Designing a minibinder against a tyrosine-type recombinase

The target is a tyrosine-type recombinase/integrase from Hyphomicrobiales.

Target sequence: MKADVSRYEARWPIGTKERVWLDVLLYTGLRRGDAVRLGPQHVTDGIAVIKTEKSGFTVEVTIPLLSTLVETLDAGPIAQDAYICGDRGTALTKESFENVFREACRAAKVEKSAHGLRKMGATRAANAGATVAELEAIFG

Starting binder: RYREALRAPLRRMADDPEKGAPFDDERGIVQLALFARAAAHDERAYQLLLEVVRRQREAGRISDEEFERKTALVRRIREELQ

Predicted structure:
């Protein structure tokens, strides 16, 4: 499991768009539909606030941006209005992102789904004290 | 400045556990852990984070078991990062 994240990071180092994709998922806990919308306009003083798709855009979530994520975002590449961008430097749709992220995982020889990588990233990002059971409940 | 930016949303969440509660679904445990890491060296933010969880329990948004788990997680992260 940790080998898969390390494999991805080795293939897609800081400074690649594919690394931005991973680190946004790992260090925000956002579903892919919200992650593709997250951008600099949502951030004030290192804190992101975004309304969720699942709530019909009525409930805000607040996410402190850890220095690890900030480093990756500063290196980019990112789009003007979204951190997650494609080859053209513009934001991706949820569906396009799901496809290109799966391709990036394959290129890194990662057999686990994006779901499994998010689980391990949540453990890595959050873990000094989370139980395995609590983190596995995040499988969604 | 980051410390002040962190404390304000925690205060708002503690004061109104029904609005903007970041920890009320299956993915909320990740946001809780991110806040705990962000607050690891800020005693005021740490106490505010614990208060957010306590107020969620008081408002009936989480069970006693969830309260214990979330509180233990926050404390464990603080201990590991000290």

All structures and binding effects here, however plausible, are computed predictions rather than measurements.

Problem 1. Relative to the starting binder, our first baseline, is R27N+R76F predicted to bind more tightly or more loosely?

Solution. Neither, so the baseline stays. In binder helix 2, N27 removes a positive charge near target R31 but gives up packing against target G29 and R31. In helix 4, F76 gains packing on target A130. These effects may be small or may cancel.

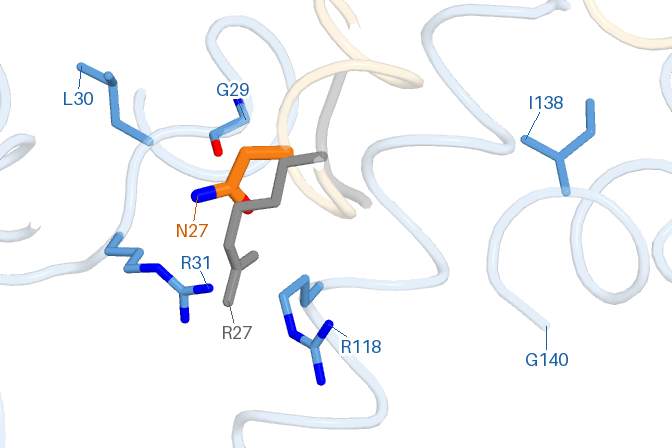
R27N near target G29, R31 and R118, with the old side chain gray, the new one orange and target residues blue. Dashes in these pictures mark polar contacts in a single prediction; the text counts only contacts that most of the models share.

Problem 2. Could R37T+E80W give the binder a tighter hold?

Solution. No, the predicted hold is far looser. Binder R37 lies against target L66 and A125, while E80 has no steady partner. Threonine may be too short to replace arginine, but the variant cannot be placed reliably, and neither mutation is tested alone.

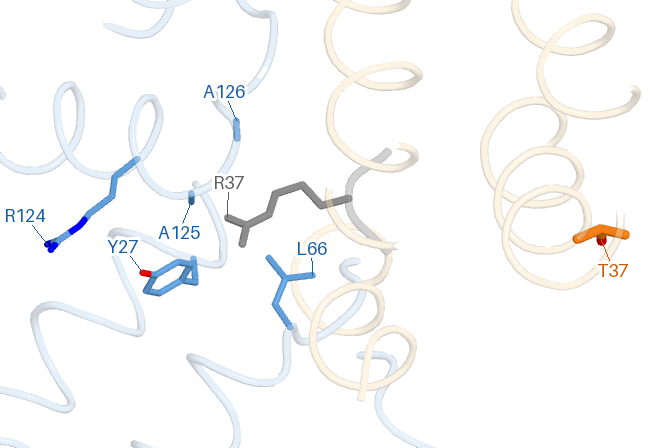
R37T laid onto the baseline pose, near target L66 and A125.

Problem 3. What verdict would you give E26I+L34Y?

Solution. Unfavourable; predicted binding falls sharply, with no trustworthy pose. Isoleucine cannot keep binder E26's salt bridge to target R31. Tyrosine adds bulk and a hydroxyl where binder L34 fits against target Y27, T28, P64 and L66. Either change could hurt.

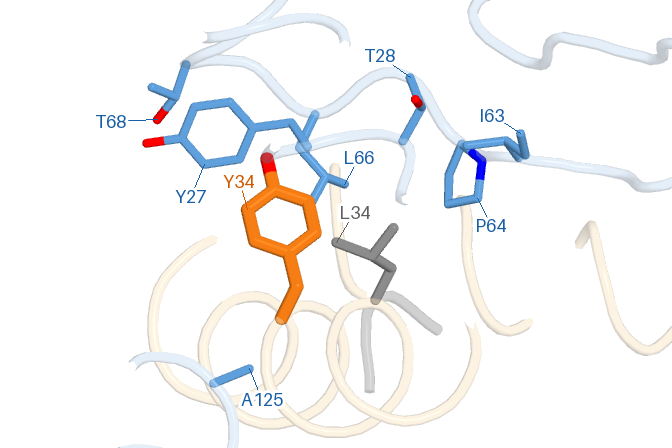
L34Y among target Y27, T28, P64 and L66.

Problem 4. Can I order F35Q without worrying about losing binding?

Solution. No, binding is predicted to drop steeply. Binder F35, in helix 2, covers target T62 and P64, whereas the variant finds no convincing placement. Polar glutamine is probably a poor substitute for that hydrophobic contact.

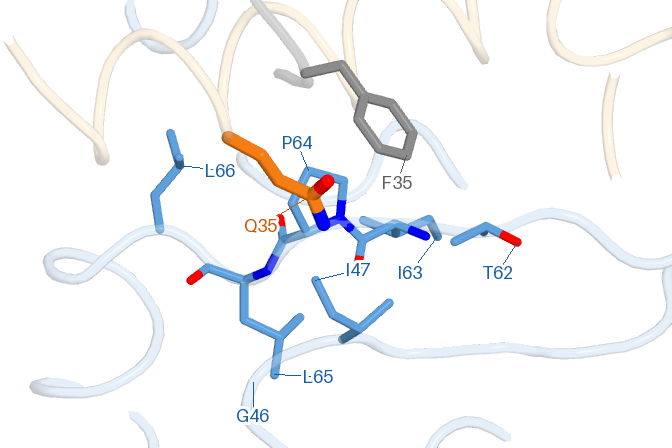
F35Q laid onto the baseline pose, beside target T62 and P64.

Problem 5. Is E26Q+R69H a tighter or a looser binder than the baseline?

Solution. Neither; predicted affinity is about the same, and the baseline stays. Binder Q26 loses the salt bridge to target R31 and only grazes target F139 and G140. Binder position 69 has no steady contact before or after. The bridge appears dispensable here.

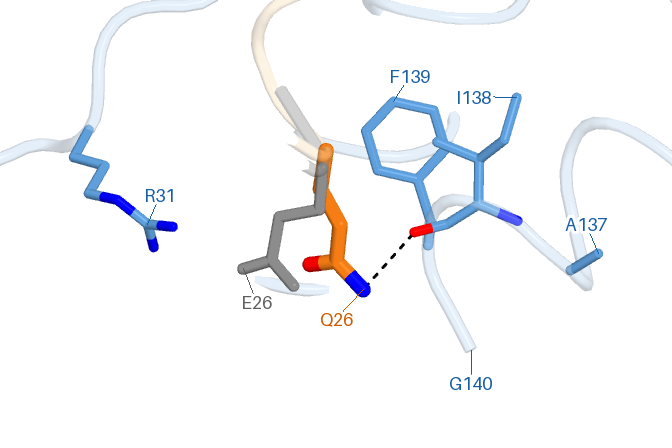
E26Q with target R31, F139 and G140.

Problem 6. Could R27W+L34W tighten the binder's hold?

Solution. No, the modelled hold is looser. Binder W27 rests on target G29, R118 and A122, while W34 trades target P64 for I63. The binder shifts and its V30 leaves target G29, suggesting that the large rings are hard to accommodate together.

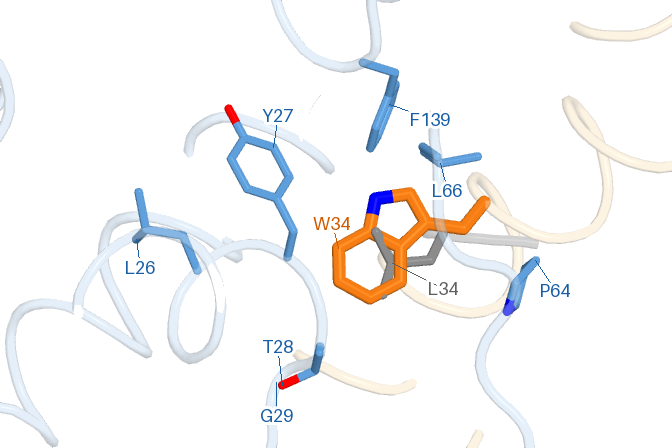
L34W near target Y27, T28, P64 and L66.

Problem 7. What is your verdict on L6I+L34G?

Solution. Unfavourable; predicted binding goes down. Binder I6, in helix 1, still meets target I47 and P64, but G34 loses most of leucine's packing. The pose shifts, bringing binder V30 onto target Y27 and T28. Glycine may leave a gap and weaken the helix, though its effect is not isolated.

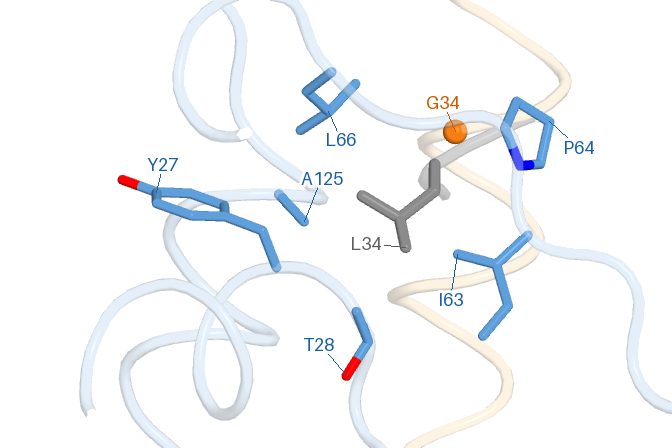
L34G with target Y27, T28, P64 and L66.

Problem 8. Can I order F35P and expect to keep binding?

Solution. No, a large loss is predicted, and no dependable pose emerges. The binder gives up the ring that covers target T62 and P64. Proline also lacks a backbone hydrogen-bond donor and may distort helix 2.

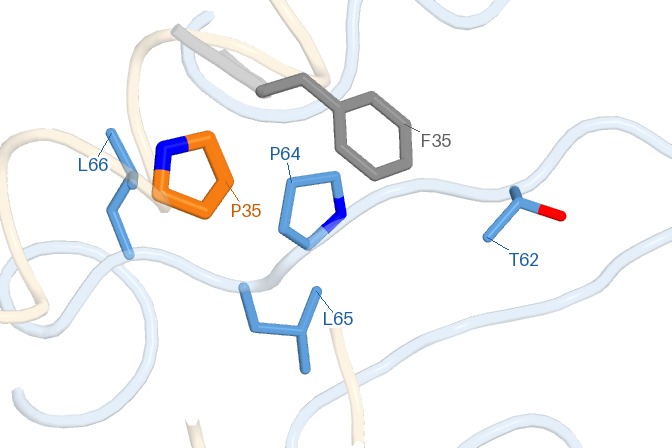
F35P laid onto the baseline pose, near target T62 and P64.

Problem 9. Does Y2M+A33V bind more tightly or more loosely than the baseline?

Solution. More tightly, by prediction, and it becomes the baseline. Binder M2 keeps tyrosine's contact with target I47 but drops G46. In helix 2, V33 extends alanine's contact with target A126 to A122 and A125, and binder L73 now meets target L135. Valine plausibly fills space over this alanine-rich helix, but the mutations share the credit.

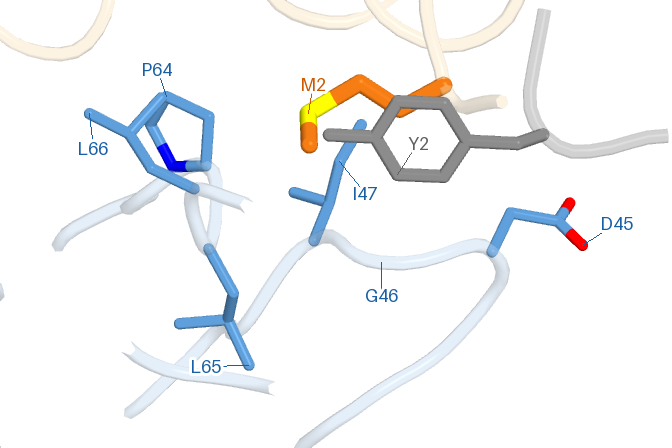
Y2M beside target D45, G46 and I47.

Problem 10. Could A5Y+V33F give a tighter hold?

Solution. No, the computed hold is far looser. Binder Y5 packs against target D45, which alanine only brushes, but F33 loses target A122 and A126, keeping A125. Binder L6 also leaves target I47 and P64. The added bulk may prop the surfaces apart.

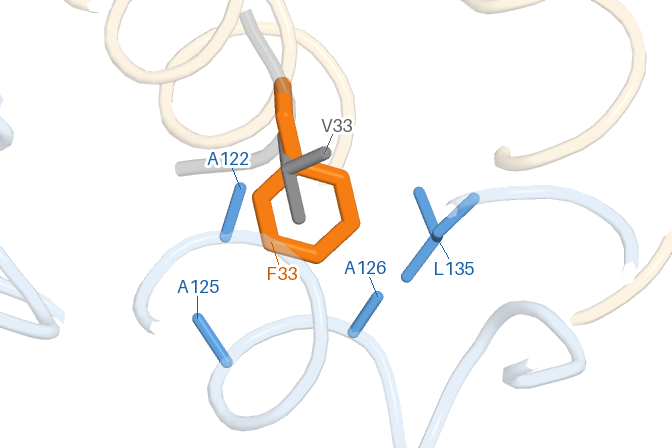
V33F with target A122, A125 and A126.

Problem 11. How would you judge R27G for binding?

Solution. Neutral; predicted binding is flat, and the baseline stays. Glycine removes a positive charge near target R31 and R118, but also the packing against them. Relief from repulsion may offset the lost contact.

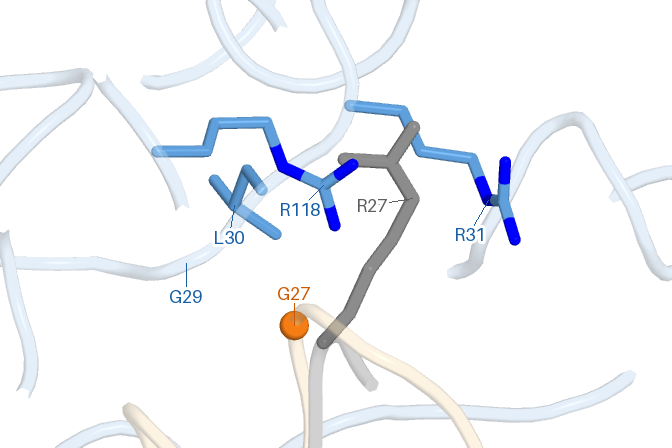
R27G near target G29, R31 and R118.

Problem 12. Can I order L6E+R69K without risking binding?

Solution. No, predicted binding falls a long way. Binder E6 keeps target I47 but loses P64, and K69 lets go of target I138. Binder Q31 also loses its hydrogen bond to the target T28 backbone. A charge on the hydrophobic patch under position 6 is a plausible, unisolated cause.

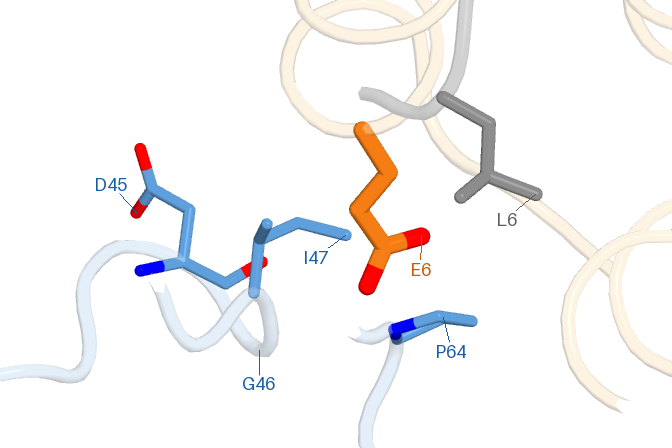
L6E near target D45, I47 and P64.

Problem 13. Is R27D+R69M tighter or looser than the baseline?

Solution. Looser, in the prediction. Binder D27 replaces repulsion with salt bridges to target R31 and R118, and M69 keeps target I138. However, binder L6, V30 and R76 lose their packing on target I47, R118 and E134, respectively. The new bridges apparently do not repay those losses.

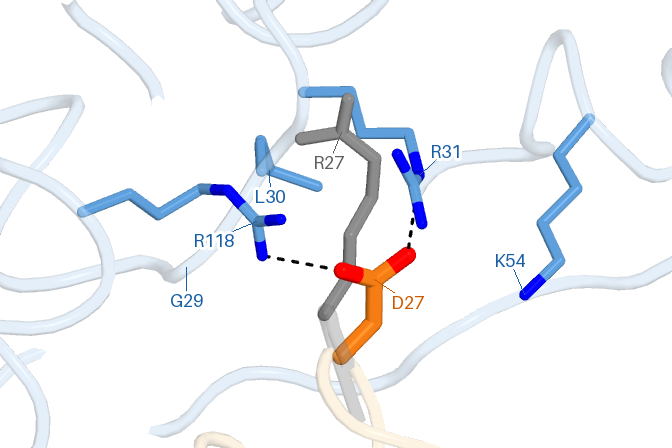
R27D with target R31, K54 and R118.

Problem 14. Could M2R+A38G strengthen the hold on the target?

Solution. No, a much weaker hold is expected. Binder R2 leaves target I47 and merely skims D45, while G38 loses alanine's contact with target P64. Binder Q31 switches its hydrogen bond from the target backbone at T28 to T62. Both mutations remove hydrophobic contact, so either may contribute.

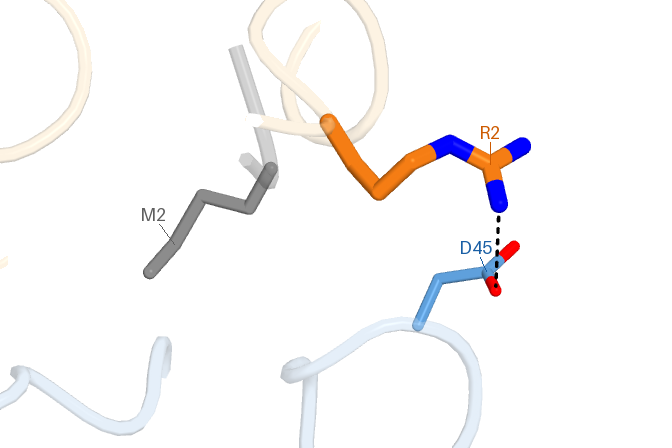
M2R near target D45, with the old binder laid onto the new pose.

Problem 15. What verdict does F35L deserve?

Solution. Favourable; predicted binding goes up, making this the baseline. Leucine still covers target T62 and P64. Binder K19 gains a backbone hydrogen bond with target E60 and binder Q31 meets target V61, although binder L6 and L34 lose some packing. Unlike glutamine or proline, leucine is both hydrophobic and helix-friendly, and it may fit more easily than phenylalanine.

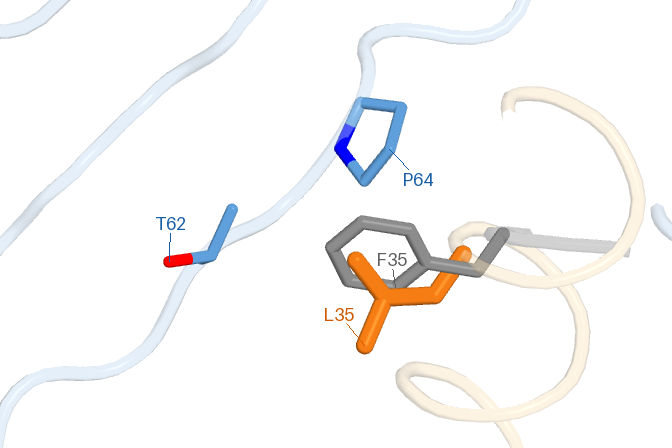
F35L beside target T62 and P64.

Problem 16. Can I order G20P+R69E without fear of losing binding?

Solution. Yes, binding is predicted to hold steady; the baseline stays. Binder P20, in a loop, lightly touches target V59, much as glycine does, but neighbouring K19 loses its bond to target E60. Binder E69 gains packing on target I138, perhaps compensating.

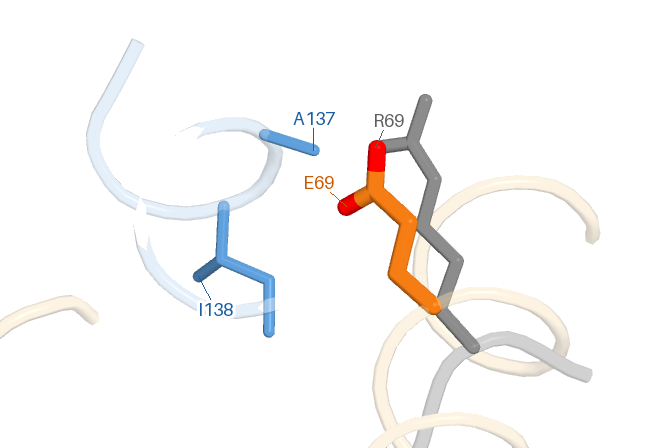
R69E beside target A137 and I138.

Problem 17. Is P9I+R27G a tighter or a looser binder than the baseline?

Solution. Tighter, as modelled, and both mutations carry forward. Binder I9 keeps proline's contact with target T62 and adds I47; it may also steady helix 1. Binder G27 sheds both packing and repulsion at target R31 and R118. R27G alone is neutral on an earlier baseline, which points toward P9I without proving it.

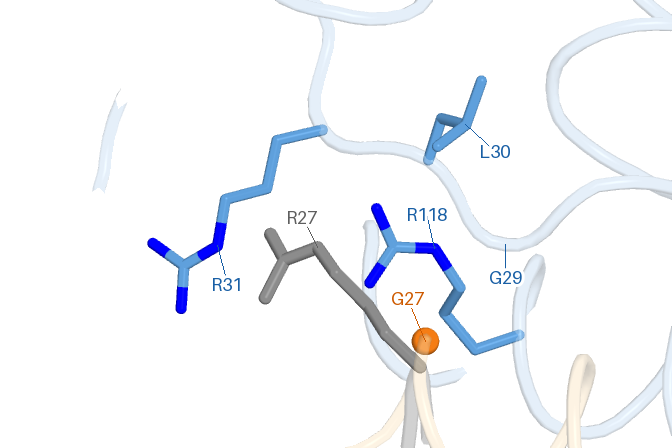
R27G with target G29, L30, R31 and R118.

Problem 18. Could L35S+R37H give a firmer hold?

Solution. No, the predicted hold is far looser and the pose is uncertain. Small, polar serine probably cannot replace leucine against target T62 and P64. Histidine may not reproduce binder R37's packing on target L66 or its hydrogen bond to the target A125 backbone.

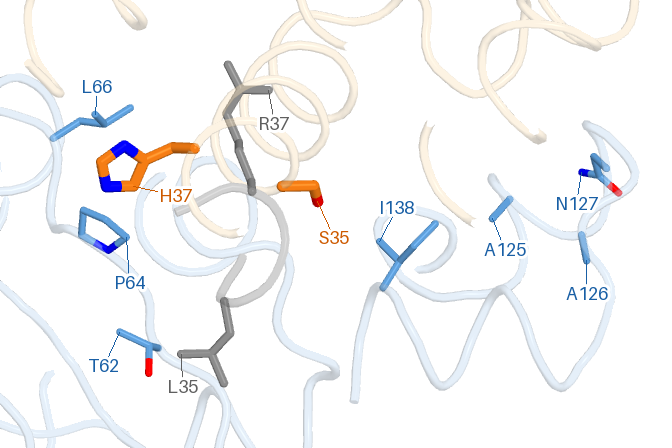
L35S+R37H near target T62, P64, L66 and A125.

Problem 19. What verdict would you give R76Q+I77V?

Solution. Unfavourable; computed binding drops greatly. Binder R76 lies against target T131 and forms a salt bridge with E134, which Q76 only brushes. Binder V77 loses isoleucine's light contact with target A126 and T131. Helix 4 may lose an anchor, though the two effects are not separated.

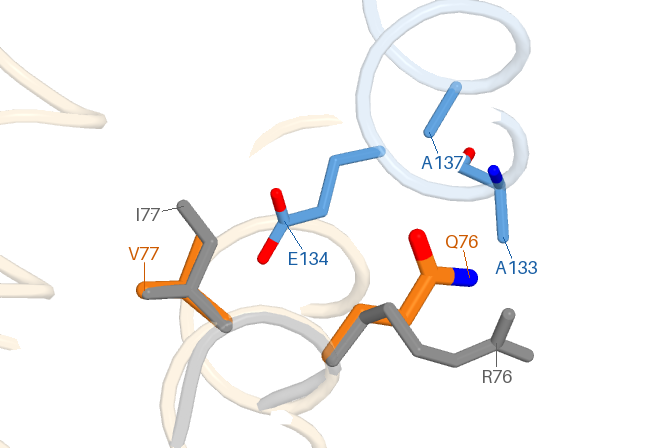
R76Q+I77V near target A133, E134 and A137, with the old binder laid onto the new pose.

The best design comes from trial 17, carries Y2M+P9I+R27G+A33V+F35L, and is predicted to bind far better than the start, with a confidently modelled interface.

Final binder: RMREALRAILRRMADDPEKGAPFDDEGGIVQLVLLARAAAHDERAYQLLLEVVRRQREAGRISDEEFERKTALVRRIREELQ

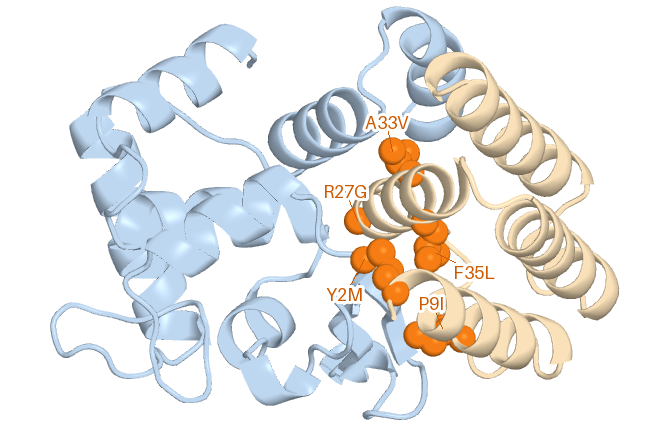
The final complex, with the target pale blue, the binder pale orange and side chains that differ from the start as orange spheres.

The predictions favour moderately sized hydrophobic side chains along binder helix 2: V33 against target A122, A125 and A126, L34 against target L66, and L35 and A38 against target P64. In helix 1, they favour M2, L6 and I9 around target I47.

Polar contacts complete the modelled interface. Binder Q31 and R37 hydrogen-bond to the target backbone, the binder's loop backbone pairs with target E60, and binder D25 and R76 form salt bridges with target R31 and E134, respectively. Binder position 27 needs no side chain.

The predictions argue against glutamine or proline at binder position 35. From paired mutations, and so less certainly, they also discourage aromatic rings at 33 or 34, glycine at 34 or 38, charges at 2 or 6, and shortening R37 or a salt-bridged R76.